The target was a galectin from Tetrapoda.

Target sequence: MSKFEVRDLDIHKGQTMKIKGQIAGHAQGFSINLGKSSSDLGLHFNPRLNDSVIVCNSKKGDSWGSEERHNHMSFHKGSDIKFSVQLHGDKFEVKLPDGHEISFPNRHGYDKITYMSVEGDFKVTSFKYD

Starting binder sequence: DKFKEEFKNAVNIAKELLKSQGPNKELEIYVRVKGKDGKEIDIPIYRKGKFAPKEALEQLKKVPSVDITEIIDLIKN

The two are predicted to dock like this:
Amino acid sequence: MSKFEVRDLDIHKGQTMKIKGQIAGHAQGFSINLGKSSSDLGLHFNPRLNDSVIVCNSKKGDSWGSEERHNHMSFHKGSDIKFSVQLHGDKFEVKLPDGHEISFPNRHGYDKITYMSVEGDFKVTSFKYD
Amino acid sequence: DKFKEEFKNAVNIAKELLKSQGPNKELEIYVRVKGKDGKEIDIPIYRKGKFAPKEALEQLKKVPSVDITEIIDLIKN
């Protein structure tokens, strides 16, 4: 139904983005997008709940890169969750709700995140960084 | 009503981001609303260094299935 979008963020390398939200009871999946714009993403983070897989990718000039898949799943339909993302020089690190960490390469070499959006049946209730 | 809750929620997130980033006149926050006709409109929550309640109302008038009366109450609070 809705999409949450933030532009002109000033999140630097080393900072941790903390995200809280509510996953709808009927959710099949959702995505968190981090990068420079809707066309240039350093991390597309896509928990697919019906498939019990987390898919990560990058995007440059509206072209998707190669997917990476992670089978550890701690996002559940109808739950309130929190997780975090940290940008390093060489990778994004995602700490899942149960504390498990996955990583995805910083393919585009971003040193700053200026754009964030959320798609799917996930209601963001808190988004902050430090 | 779900849009009222989404709007209030987005205002709260904007306040959190301002604490994280400091006063930032460039920061822009939108909520995308989908009407019954399938059309999507971006509703501005924060831009140009301030919350944008009047601008949000003008955009909401373009979505035929949204009752703007409830949004007026959110803007007053």

All structures and binding changes described here were computed predictions, and none was checked by measurement.

## Mutant 1: S20A/L27K

According to the structural model, S20A/L27K decreased binding relative to the starting design, which served as the initial reference. Binder S20, in helix 1, had packed against target Y129 and hydrogen-bonded to its backbone, while the loop residue L27 had rested on target L9. The mutant could not be placed reliably. Losing the hydroxyl or putting a charge beside a leucine could each have been responsible.

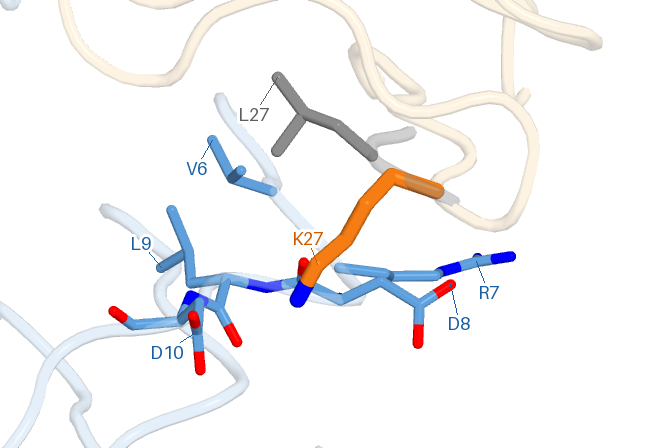
L27K overlaid on the earlier design's pose, with the old side chain in gray, the new one in orange and target residues V6 to D10 in blue. Throughout, dashed lines are the polar contacts of just the one model drawn; the text follows the consensus of the predictions, so the two can differ.

## Mutant 2: L27Y

Taken alone, L27Y was predicted to hurt binding. Leucine had made a nonpolar contact with target L9, and no dependable binding mode emerged with tyrosine. Its larger, more rigid ring may have fitted poorly there.

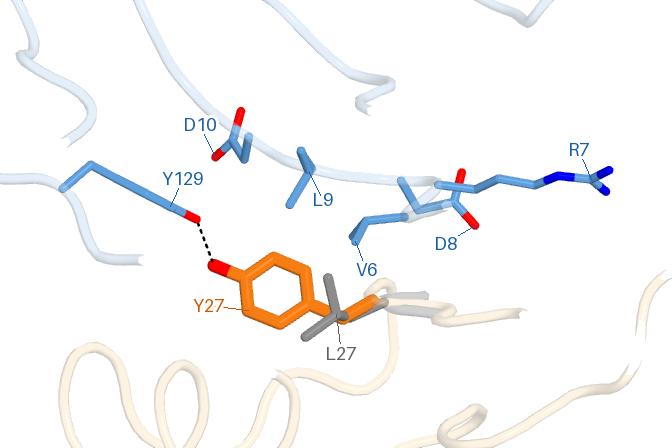
L27Y with target residues V6 to D10 and Y129.

## Mutant 3: I13V

Predicted binding by the I13V mutant surpassed that of the reference. In helix 1, valine kept the isoleucine's packing against target F4, V124 and T125 and added S126, while binder N9 gained contact with target K123. A smaller side chain may have let the helix settle closer to the target's strands. This mutant became the reference.

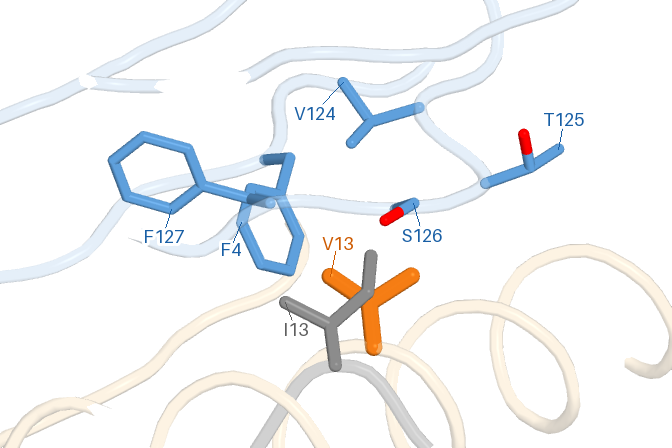
I13V with target F4 and V124 to F127.

## Mutant 4: V13Q

The V13Q mutant showed greatly reduced binding in the model. Valine had sat against target F4 and V124 to S126, whereas glutamine gave no trustworthy complex. A longer, polar side chain probably suited this snug site beside an aromatic ring poorly.

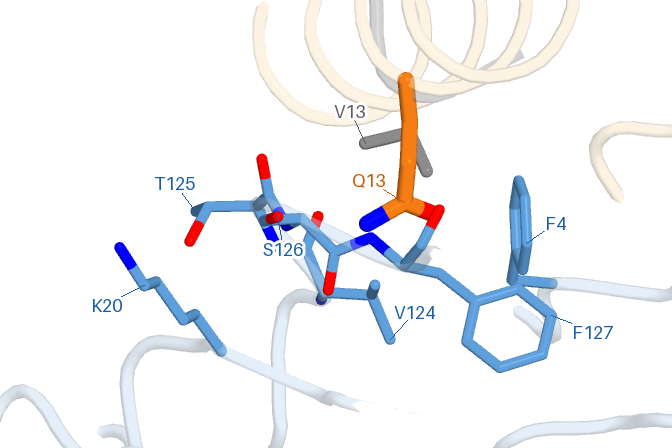
V13Q overlaid on the earlier pose, with target F4, K20 and V124 to F127.

## Mutant 5: L17R

The prediction placed L17R far below the reference. From helix 1, L17 had contacted a hydrophobic cluster of target V6, L9, F127 and Y129. The arginine mutant had no well-defined placement, consistent with the cost of burying a charge among nonpolar side chains.

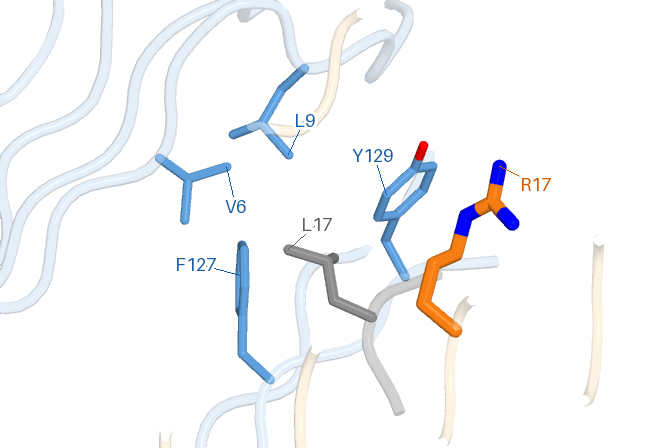
L17R overlaid on the earlier pose, with target V6, L9, F127 and Y129.

## Mutant 6: E16D

In the structural model, E16D decreased binding. E16, in helix 1, had packed against target S126 and K128 and formed hydrogen bonds to S126 and the F127 backbone. Aspartate kept only the K128 contact. It carried the same charge but, being one methylene shorter, apparently could not reach the hydrogen-bonding partners.

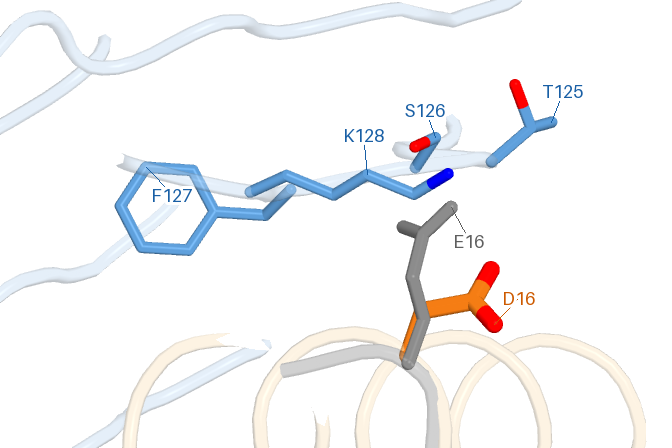
E16D with target T125 to K128.

## Mutant 7: R32K

R32K made little difference to predicted binding. Either residue in binder strand 1 packed against target K3 and shared a backbone hydrogen bond with it. Lysine added a salt bridge to target E5, and binder D42 gained one to target R7, but lysine also lay near the like-charged R7, as arginine had near K3. These effects may have roughly balanced, and R32 was retained.

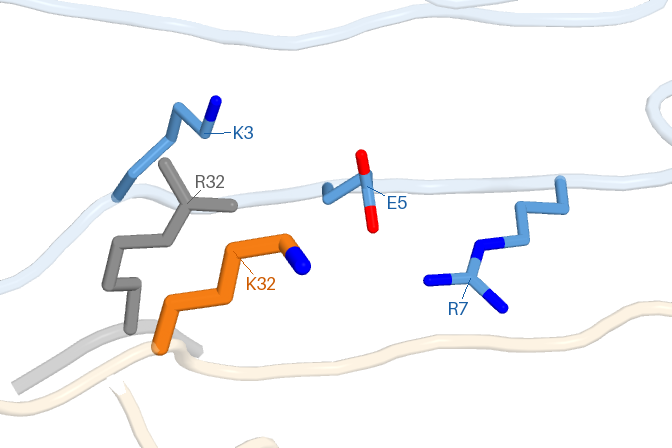
R32K with target K3, E5 and R7.

## Mutant 8: L17F/S20N

Modelled binding by L17F/S20N trailed far behind that of the reference. In helix 1, L17 had occupied the target's hydrophobic cluster and S20 had bonded to the backbone of target Y129. No convincing complex was obtained for the mutant. Phenylalanine may have crowded the cluster, but its effect could not be separated from that of asparagine.

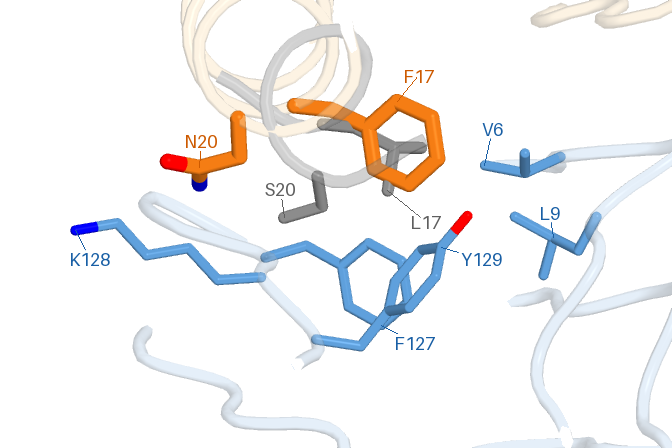
L17F/S20N with target V6, L9 and F127 to Y129.

## Mutant 9: K2F

The K2F mutant showed essentially unchanged binding in the prediction. This loop position had touched target M1 in the starting design but made no persistent contact in the reference or the mutant, so the ring seemingly had little to engage. Binder Q21 lost its packing against target D10, and the substitution was not kept.

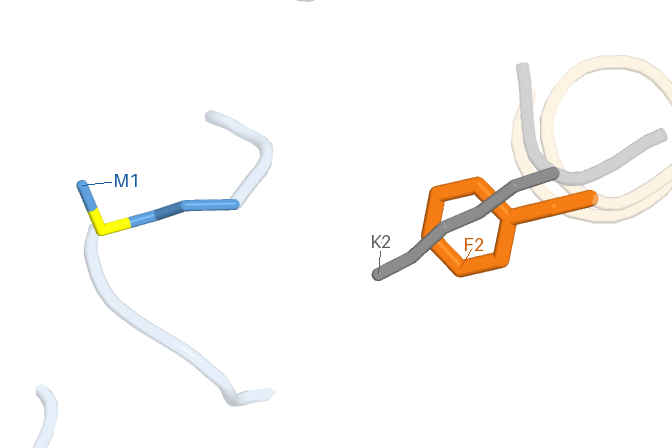
K2F with target M1.

## Mutant 10: I29W

Computation put I29W far below the reference. I29, in binder strand 1, had packed against target F4 and V6, and with tryptophan the binder's position became uncertain. The bulky indole probably did not fit where the binder and target strands paired.

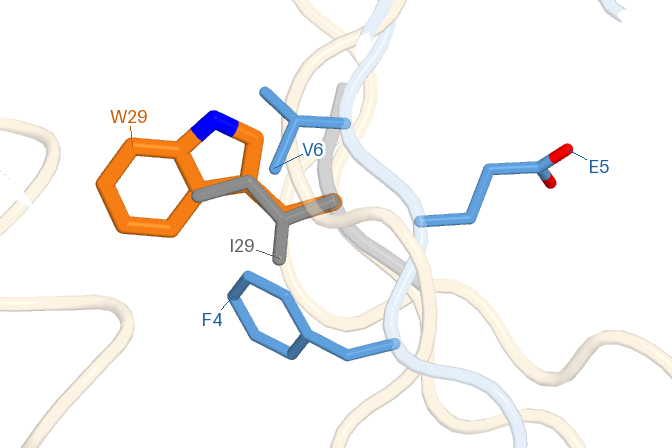
I29W overlaid on the earlier pose, with target F4, E5 and V6.

## Mutant 11: E16T

According to the model, E16T weakened binding. Threonine preserved the packing against target S126 and K128 and the bond to the F127 backbone, but lost the hydrogen bond to S126. Binder L17 and S20 gained contacts with target F127 and K128, respectively, whereas Q21 lost its bonds to target D8 and D10 and its packing against L9. Binder R32 also approached the like-charged target R7. The helix may have shifted at the expense of its far end.

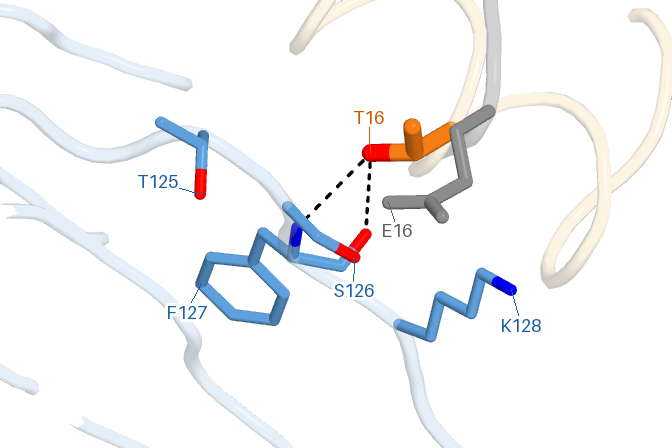
E16T with target T125 to K128.

## Mutant 12: I29Y

I29Y was predicted to hurt binding severely. Isoleucine had lain against target F4 and V6, while tyrosine yielded no reliable arrangement. Together with I29W, this suggested that the site lacked room for a large aromatic ring.

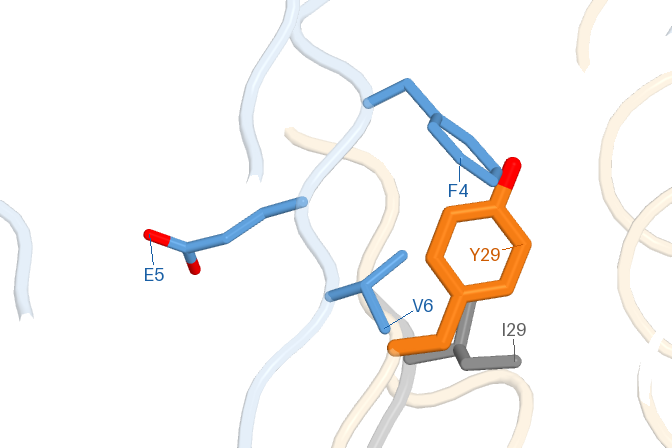
I29Y overlaid on the earlier pose, with target F4, E5 and V6.

## Mutant 13: S20I/I29V

Computed binding by S20I/I29V exceeded that of the reference. I20 gave up serine's hydrogen bond but packed against target K128 as well as Y129, and V29 maintained contact with target F4 and V6. Binder E5 gained a salt bridge to target K123, and binder E6 and E28 gained packing against target K123 and R7, respectively. Binder N9 lost contacts with target K123 and V124, as did V13 with V124. Neither substitution could be credited from this comparison alone, and both entered the reference.

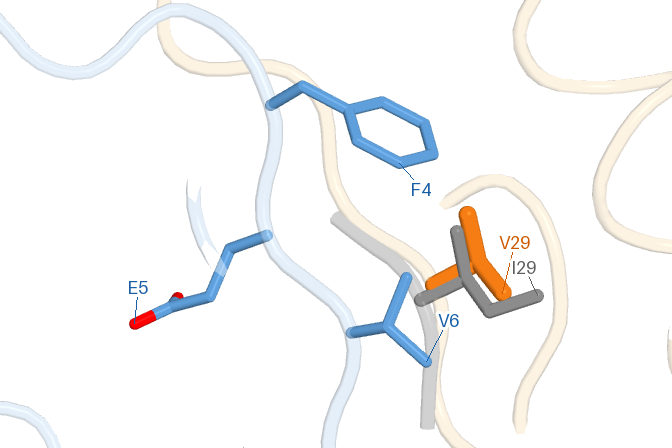
I29V with target F4, E5 and V6.

## Mutant 14: V29N

The V29N mutant showed sharply reduced binding in the model and could not be positioned with confidence. Asparagine is close to valine in size, so the likely problem was its polar amide facing target F4 and V6, where valine had offered a nonpolar surface.

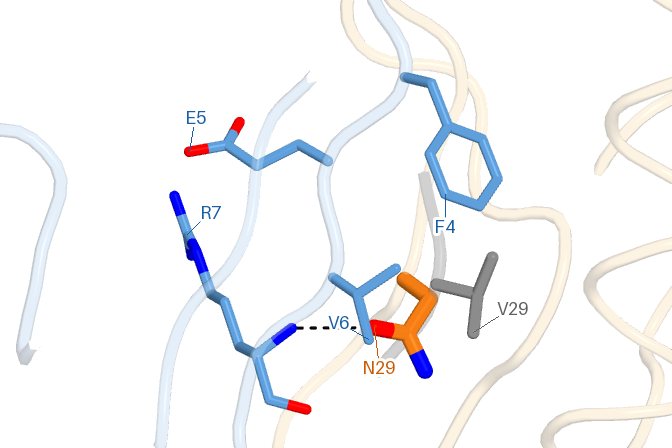
V29N with target F4 to R7.

## Mutant 15: K34P

The prediction placed K34P far above the reference. Neither lysine nor proline at this strand 1 position made a lasting contact with the target, so the contacts did not explain the gain. Proline might have stiffened the backbone just beyond the paired segment, although this was conjecture. The mutant became the reference.

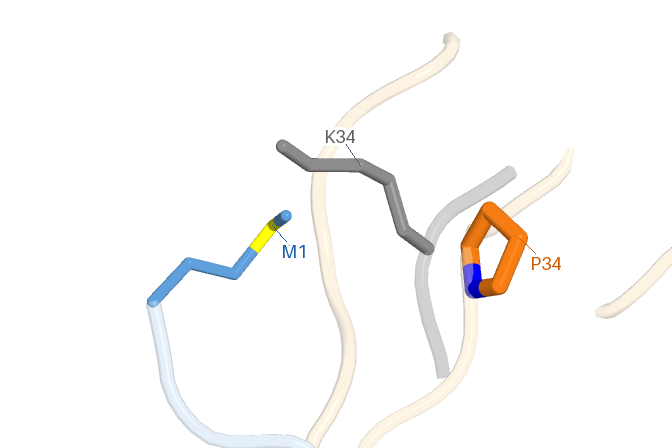
K34P with target M1.

## Mutant 16: I20S

According to the structural model, the reversion I20S greatly decreased binding. Serine recovered its hydrogen bond to the target Y129 backbone but lost the packing against K128. Among other shifts, binder E6 left target K123, and binder E28 came near the like-charged target D8. This isolated position 20 and suggested that, in this background, nonpolar coverage was worth more than the hydrogen bond.

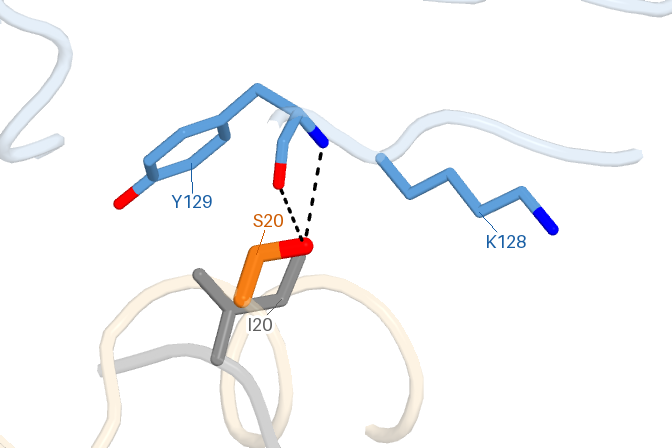
I20S with target K128 and Y129.

## Mutant 17: Q21K/Y30F

Q21K/Y30F did considerable harm to predicted binding. Q21, in helix 1, had hydrogen-bonded to target Y129 and the backbones of D8 and D10 while packing against L9, D10 and Y129. Lysine retained only the D8 bond. In strand 1, F30 kept tyrosine's backbone bond to target E5 and its packing against R7. The contacts therefore pointed to Q21K, though it was not tested alone.

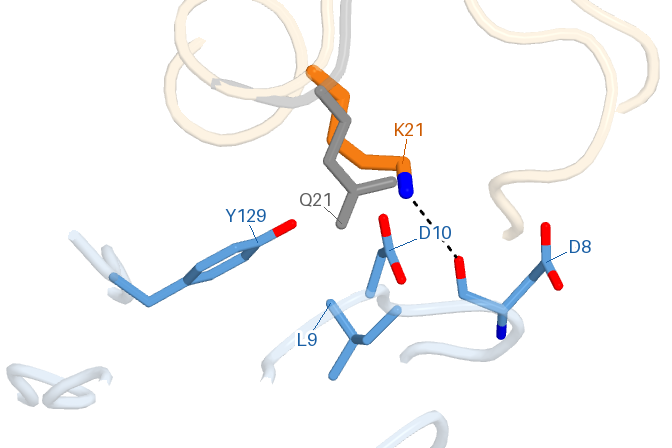
Q21K with target D8, L9, D10 and Y129.

## Mutant 18: Q21Y

Predicted binding by the Q21Y mutant fell far short of the reference, and no credible binding geometry was found. Glutamine's amide can both donate and accept hydrogen bonds, and a rigid phenol probably could not reproduce its network with target D8, D10 and Y129.

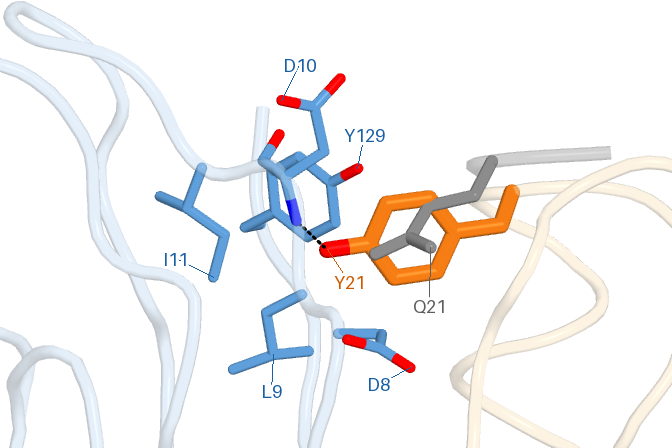
Q21Y with target D8 to I11 and Y129.

## Mutant 19: V31K

The V31K mutant showed reduced binding in the model. Both residues only grazed target K3, leaving the loss unexplained by contacts. Replacing a β-branched residue may have made binder strand 1 less stable.

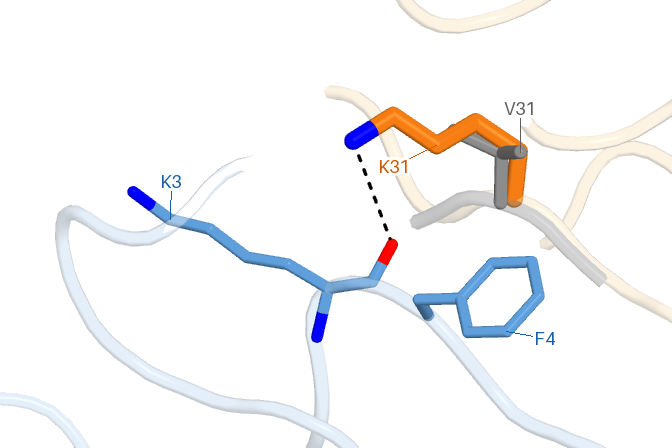
V31K with target K3 and F4.

## Final design and target preferences

The best design carried I13V/S20I/I29V/K34P. It was predicted to bind far better than the starting design, and its interface was modelled with confidence.

Final binder sequence: DKFKEEFKNAVNVAKELLKIQGPNKELEVYVRVPGKDGKEIDIPIYRKGKFAPKEALEQLKKVPSVDITEIIDLIKN

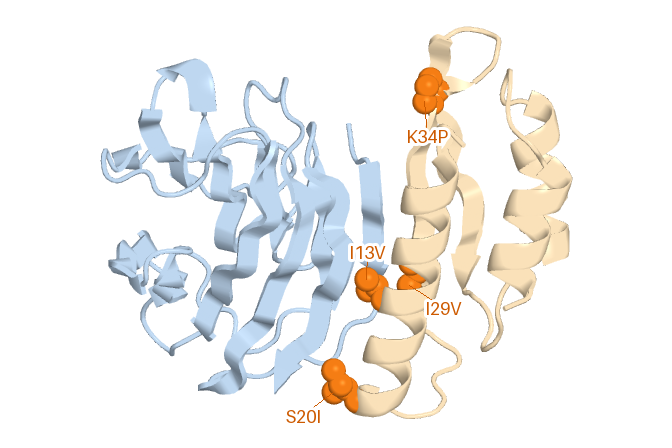
The final complex, with the target in pale blue, the binder in pale orange and side chains that differ from the start as orange spheres.

The predictions favored a binder that paired a strand with target K3, E5 and R7, through the backbones of binder residues 32, 30 and 28, and covered the adjacent nonpolar surface with aliphatic side chains. These were a compact valine at 13 against target F4, leucine at 17 in the V6, L9, F127 and Y129 cluster, isoleucine at 20 over K128 and Y129, and valine or isoleucine at 29 against F4 and V6. They also favored polar residues of suitable reach: glutamate at 16 for target S126 and F127, and glutamine at 21 for D8, D10 and Y129. Proline at 34 was strongly preferred despite having no steady contact, while R32K and K2F were tolerated.

The predictions disfavored polar or charged replacements at binder positions 13, 17 and 29, large aromatics at 29, tyrosine at 21 or 27, shorter side chains at 16, serine at 20 and lysine at 31.